User: What surface does this nanobody cover on its target, a NIPSNAP domain-containing protein?

Target: MITCHLKYVIDPYQLPAFEAYGKLWIDLVNRMGGVHHGYFLPSEGANNIAYALFSFESLAAYEQYRTASQTDPECIAAFALAEQQRFILSYERSFLRPMLG

Starting nanobody: EVQLVESGGGLVQPGRSLTLSCAASGFTLNDRFLGWYRQAPGKQRELVAAIVINYPLYADSVKGRFTISRDNAKNSIYLQMNSLRPEDTALYYCAAKQGKSRDYYWGQGTQVTVSS

Structure prediction before any mutation:
Amino acid sequence: MITCHLKYVIDPYQLPAFEAYGKLWIDLVNRMGGVHHGYFLPSEGANNIAYALFSFESLAAYEQYRTASQTDPECIAAFALAEQQRFILSYERSFLRPMLG
Amino acid sequence: EVQLVESGGGLVQPGRSLTLSCAASGFTLNDRFLGWYRQAPGKQRELVAAIVINYPLYADSVKGRFTISRDNAKNSIYLQMNSLRPEDTALYYCAAKQGKSRDYYWGQGTQVTVSS
């Protein structure tokens, strides 16, 4: 089991677009062999930092997911949404060993 | 029975316009994902335009010439194609999902041919 941790620097004035994007990926990851743990949006503190966490059985499974996403119609549209609306300014991706209980 | 039916294709001269329609029956189009794709002979199917949670998106090759829209009362989506070029010649498909299903519903396609 491996967990992908994403830290997003977002445009705080485009939070609704980022939320729509997150809702898409929760479902897409779950359907494409992962387990999505959710998005965590700005609340108190910085107004432009968000997080997402999701897990796969292995890095190999994650790689298969990434490859499949390049040809999946909904994933392609989700990538285009982010590119055209520019609500993500930057991100940092890390892969972690989960300890969930 | 669930289906998507495209219409509005045809043979047109370069520089002319066409409007494609896609009507859904047996299910209600949702806000999540509605798209137009095209496939030319010997090529992979490519995205033309989509509505993703009310955001319209376009492939670079059609941006500024094509406009996607929807009519919820008619359970339909449309593709207005202006300034058509020979390279727009393809079989055009609409695609949609019902809820959170992994499966996409596809129409049979409507042929658009742009030639003098």

Advisor: It covers a helical surface where alanines, leucines and proline lie among charged and polar residues. All structures and outcomes here come from computational models, not measurements. Numbering is sequential along each chain and follows no antibody scheme.

User: Taking the best design so far as the parent each time, what does Arg102Asn do?

Advisor: It is predicted to be neutral, so the parent stays. Either residue at this CDR3 position touches the target's Arg31 and hydrogen-bonds to its backbone. Removing the neighbouring positive charge brings no evident gain.

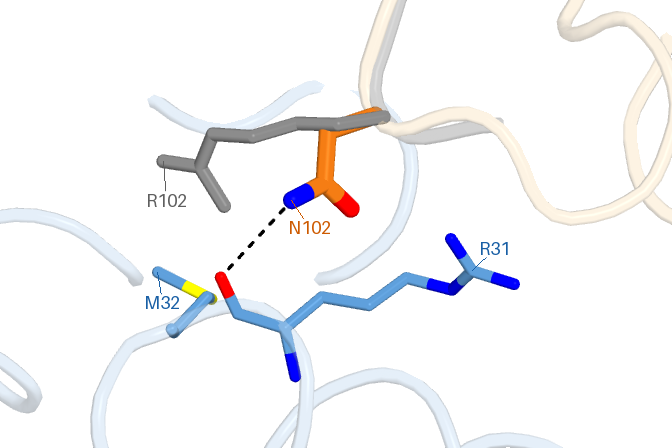
Arg102Asn near target Arg31 and Met32, with the old side chain gray, the new one orange and target residues blue. The close-ups each come from a single predicted structure, whose polar contacts are dashed; some don't hold up in repeat predictions, and the text doesn't count them.

User: And Lys97Ala+Tyr104Ala in CDR3?

Advisor: This design is predicted to be strongly beneficial and becomes the parent. The alanines give up Lys97's salt bridge to target Glu74 and Tyr104's hydrogen bonds to target Asp72 and Glu74. However, a positive charge near target Arg31 disappears, binder Asp103 pairs with that arginine, and binder Ala95 meets target Pro73. Smaller side chains may let the loop settle better, though neither change can be credited alone.

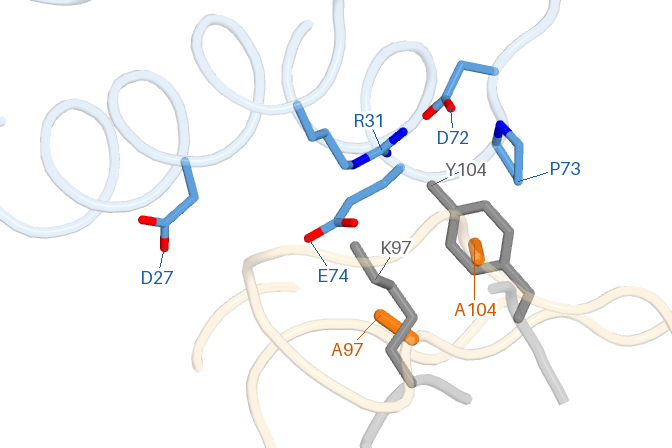
Lys97Ala+Tyr104Ala with target Asp27, Arg31, Asp72, Pro73 and Glu74.

User: What about Tyr58Pro in CDR2?

Advisor: It is predicted to be deleterious and is dropped. The backbone hydrogen bond to target Gln84 survives, but binder Val52 and Leu57 lose contact with target Leu81 and Ala80, respectively. Proline's rigid backbone may displace these neighbours.

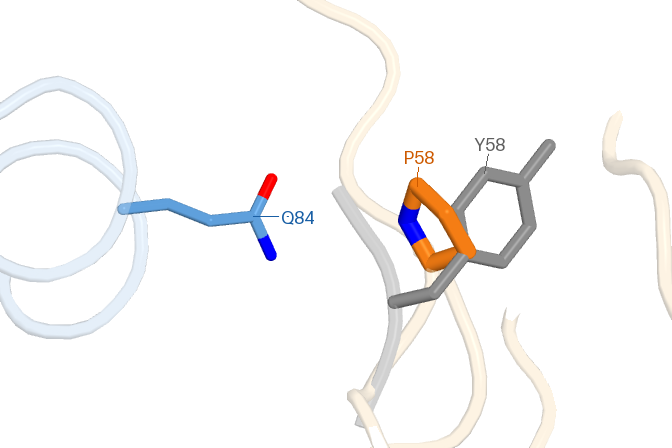
Tyr58Pro beside target Gln84.

User: How does Lys100Glu fare?

Advisor: The charge reversal is predicted to be neutral, leaving the parent in place. This CDR3 lysine rests against target Asp27, whereas glutamate finds no lasting partner, which suggests the contact is dispensable.

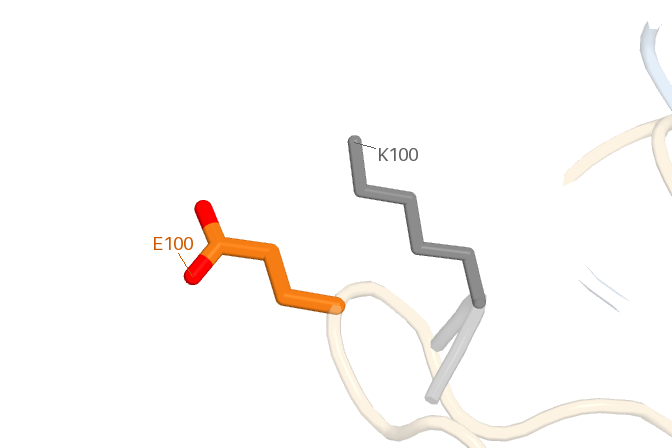
Lys100Glu, with the old binder overlaid on the new pose and no target residue near enough to draw.

User: And Asp103Gln?

Advisor: It too is predicted to be neutral and is not kept. Glutamine loses the salt bridge to target Arg31 but also removes a negative charge near target Asp72, so the effects may cancel.

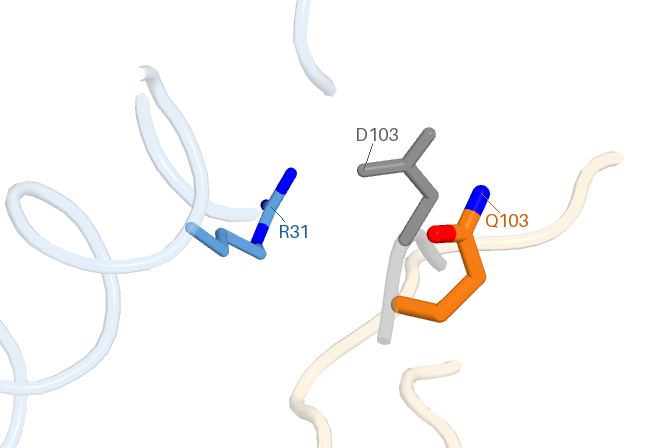
Asp103Gln beside target Arg31.

User: What happens with Tyr55Met+Ala104Glu?

Advisor: The pair is predicted to be strongly deleterious and is discarded. In CDR2, Tyr55 spans target Ala17, Leu81 and Gln85, while methionine holds only Leu81. Glu104 takes over binder Asp103's salt bridge to target Arg31 but sits near the negative target Asp72. Lost coverage, repulsion or both could be responsible.

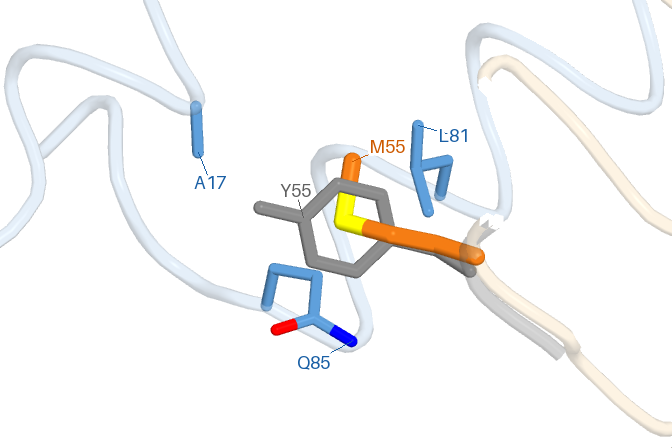
Tyr55Met with target Ala17, Leu81 and Gln85.

User: What of Phe33Asn+Leu57Val?

Advisor: This is predicted to be strongly deleterious, so the parent stands. Phe33 in CDR1 lies across target Pro73, Glu74 and Ala77, and asparagine retains only Glu74. Val57 keeps leucine's contacts with target Ala80 and Leu81 and adds Gln84. The missing ring seems the likelier cause, although the changes are not separated.

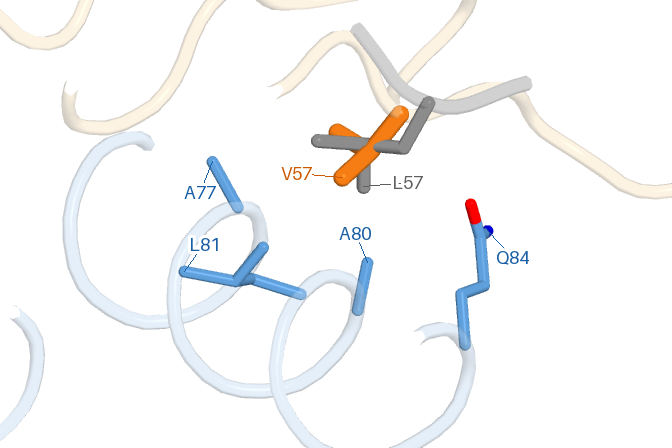
Leu57Val with target Ala77, Ala80, Leu81 and Gln84.

User: And Val52Trp+Lys100Arg?

Advisor: Together they are predicted to be strongly deleterious, and neither is kept. Valine touches target Ala77 and Leu81, while tryptophan reaches Leu24, Glu74, Ala77 and Ala78. Yet binder Arg32, Ile53 and Tyr55 lose their respective contacts with target Leu24, Ala20 and Ala17, suggesting that the large ring crowds them away. Arg100 has no stable partner.

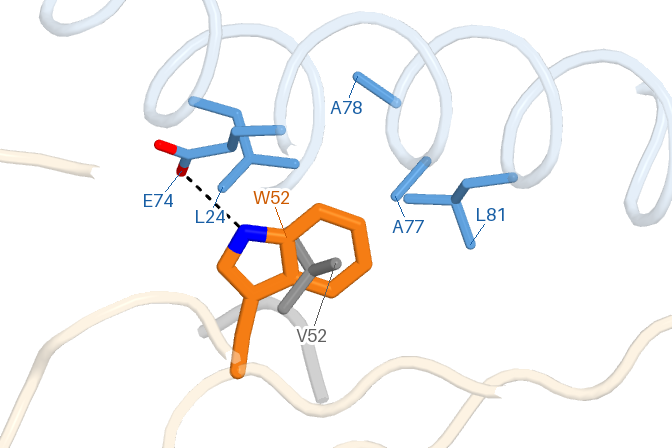
Val52Trp with target Leu24, Glu74, Ala77, Ala78 and Leu81, the old binder overlaid on the new pose.

User: What does Ile53Tyr do?

Advisor: It is predicted to be beneficial and is carried forward. This CDR2 tyrosine keeps isoleucine's contacts with target Ala20 and Leu24 and extends to Lys23, while binder Tyr55 gains a hydrogen bond to the backbone of target Ala17. A broad ring probably covers this stretch of helix better.

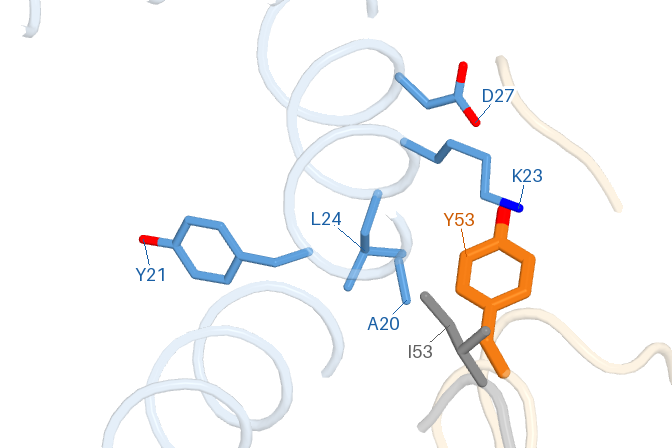
Ile53Tyr with target Ala20, Tyr21, Lys23, Leu24 and Asp27.

User: How about Lys100Ser?

Advisor: That change is predicted to be neutral and is not adopted. Serine touches target Asp27 as lysine does, so a positive charge seems unnecessary here.

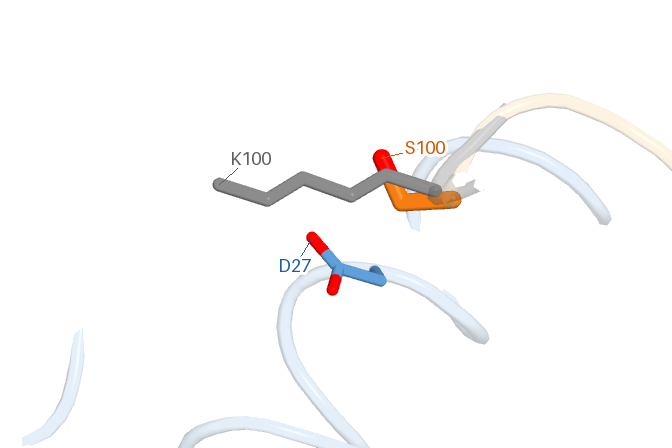
Lys100Ser beside target Asp27.

User: And Val52Phe+Leu57His?

Advisor: The design is predicted to be strongly deleterious and is set aside. Phenylalanine presses on target Ala20 and Leu24, where valine only grazes the surface. Histidine keeps target Ala80 but trades Leu81 and Gln84 for Ala77. The nanobody shifts, breaking its Arg32 salt bridge to target Glu74 and its Phe33 contact with target Pro73. Bulk at binder position 52 may again interfere, but histidine could contribute.

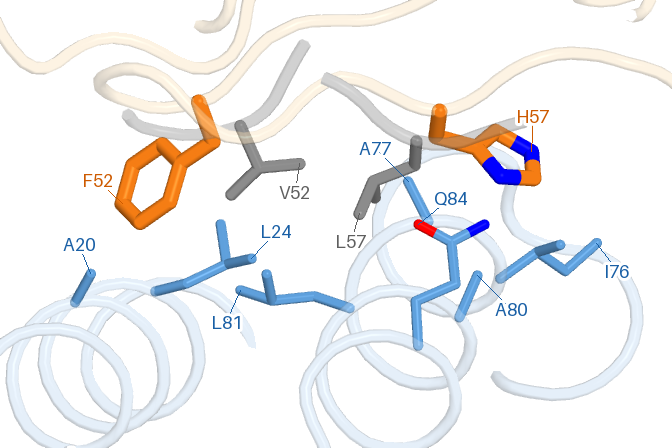
Val52Phe+Leu57His with target residues including Ala20, Leu24, Ala77, Ala80 and Leu81.

User: What comes of Pro56Tyr+Ser101Gly?

Advisor: The combination is predicted to be beneficial, making it the new parent. In CDR3, serine only brushes target Arg31, whereas glycine's backbone hydrogen-bonds to target Asp27. In CDR2, Tyr56 skims target Gln84, where proline has no consistent contact. Glycine's flexibility may permit the new bond, but either change could supply the gain.

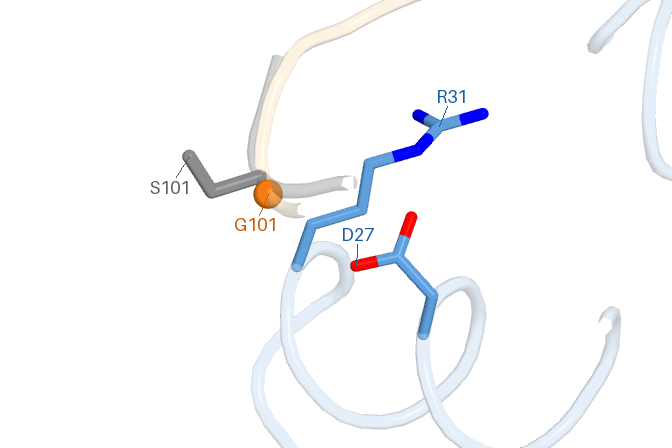
Ser101Gly with target Asp27 and Arg31.

User: And Arg32Tyr+Tyr53Ile?

Advisor: They are predicted to be deleterious, so the parent remains. In CDR1, Arg32's salt bridges to target Asp27 and Glu74 become hydrogen bonds from tyrosine, and binder Gly101 loses its bond to that aspartate. Ile53 still meets target Ala20 and Leu24, but it undoes an earlier favorable change, so the cost cannot be assigned to losing arginine alone.

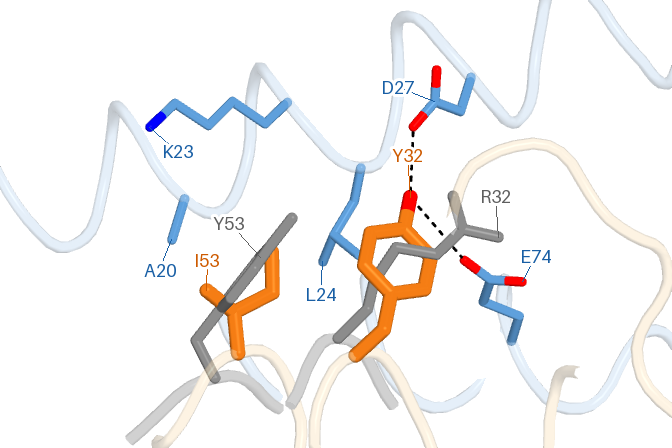
Arg32Tyr+Tyr53Ile with target Ala20, Lys23, Leu24, Asp27 and Glu74.

User: What does Val52Asn do?

Advisor: This single change is predicted to be strongly deleterious and is dropped. Valine now sits against target Leu24, while asparagine makes no persistent contact. Binder Arg32 also loses that leucine, and binder Phe33 loses target Pro73 and Glu74. Since asparagine is close to valine in size, its polarity or unbranched base probably suits this hydrophobic spot poorly.

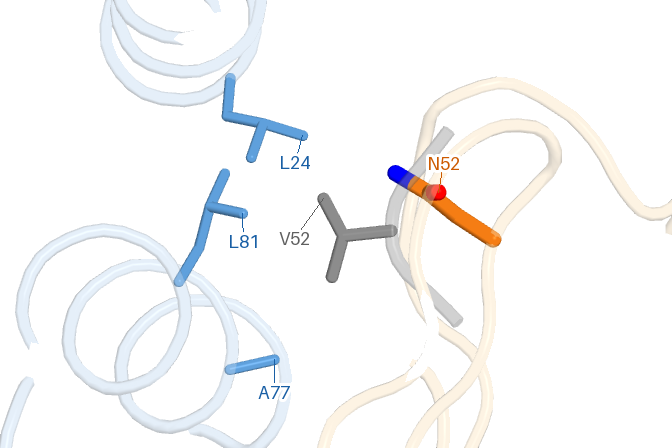
Val52Asn with target Leu24, Ala77 and Leu81.

User: How does Leu57Tyr compare?

Advisor: It is predicted to be neutral, and leucine stays. Both side chains lie against target Ala80, Leu81 and Gln84, so there appears to be room for a ring but no advantage to one.

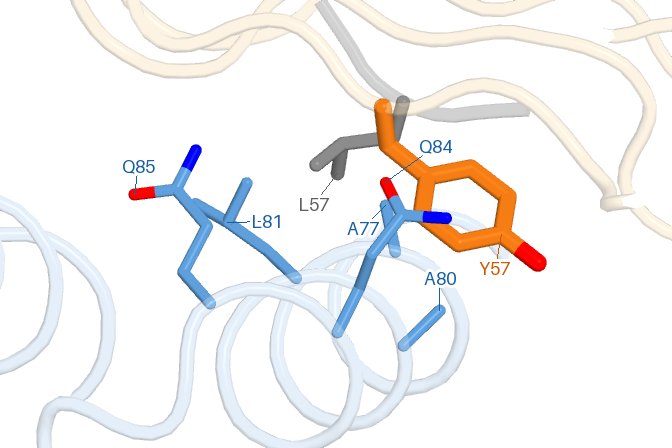
Leu57Tyr with target Ala77, Ala80, Leu81, Gln84 and Gln85.

User: And Tyr53Val+Ala104Gly?

Advisor: This pair is predicted to be deleterious and is not kept. Valine retains target Ala20 but loses Leu24, and glycine gives up alanine's faint contacts with target Pro73 and Glu74. Losing the tyrosine plausibly matters, though glycine's share is unresolved.

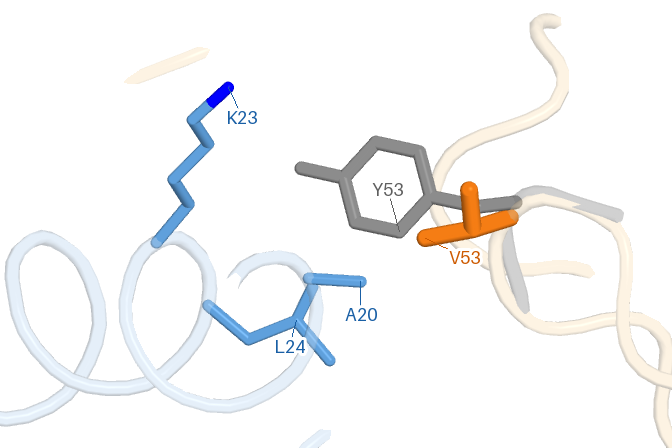
Tyr53Val with target Ala20, Lys23 and Leu24.

User: Which design is best overall?

Advisor: It is the one carrying Ile53Tyr+Pro56Tyr+Lys97Ala+Ser101Gly+Tyr104Ala. Relative to the start, this set is predicted to be strongly beneficial, and its interface is modelled with confidence.

Final nanobody: EVQLVESGGGLVQPGRSLTLSCAASGFTLNDRFLGWYRQAPGKQRELVAAIVYNYYLYADSVKGRFTISRDNAKNSIYLQMNSLRPEDTALYYCAAAQGKGRDAYWGQGTQVTVSS

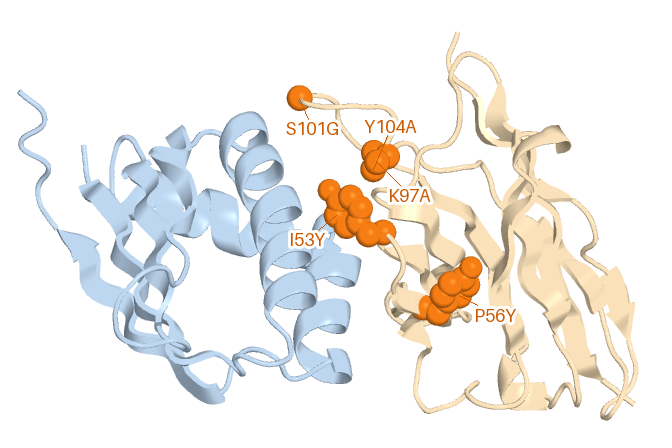
The final complex, with the target pale blue, the binder pale orange and side chains that differ from the start as orange spheres.

User: What does this target want from a binder?

Advisor: The predictions favor hydrophobic coverage of its helices, supported by polar contacts. Binder Phe33, Ala95 and the framework residues Tyr37 and Trp106 gather around target Pro73. In CDR2, tyrosines at 53 and 55 cover the target from Ala17 to Leu24, and leucine or tyrosine at 57 covers target Ala80, Leu81 and Gln84. Binder position 52 appears to need a compact nonpolar side chain such as valine, and binder Arg32 bridges target Asp27 and Glu74.

In CDR3, the predictions favor alanines at 97 and 104 together, and glycine at 101 in combination with CDR2's Tyr56, while positions 100, 102 and 103 tolerate the single changes tried. They argue against asparagine at binder position 52 and proline at 58. With less certainty, because the changes come in pairs, they also disfavor a bulky ring at 52 and removing the rings at 33 or 55.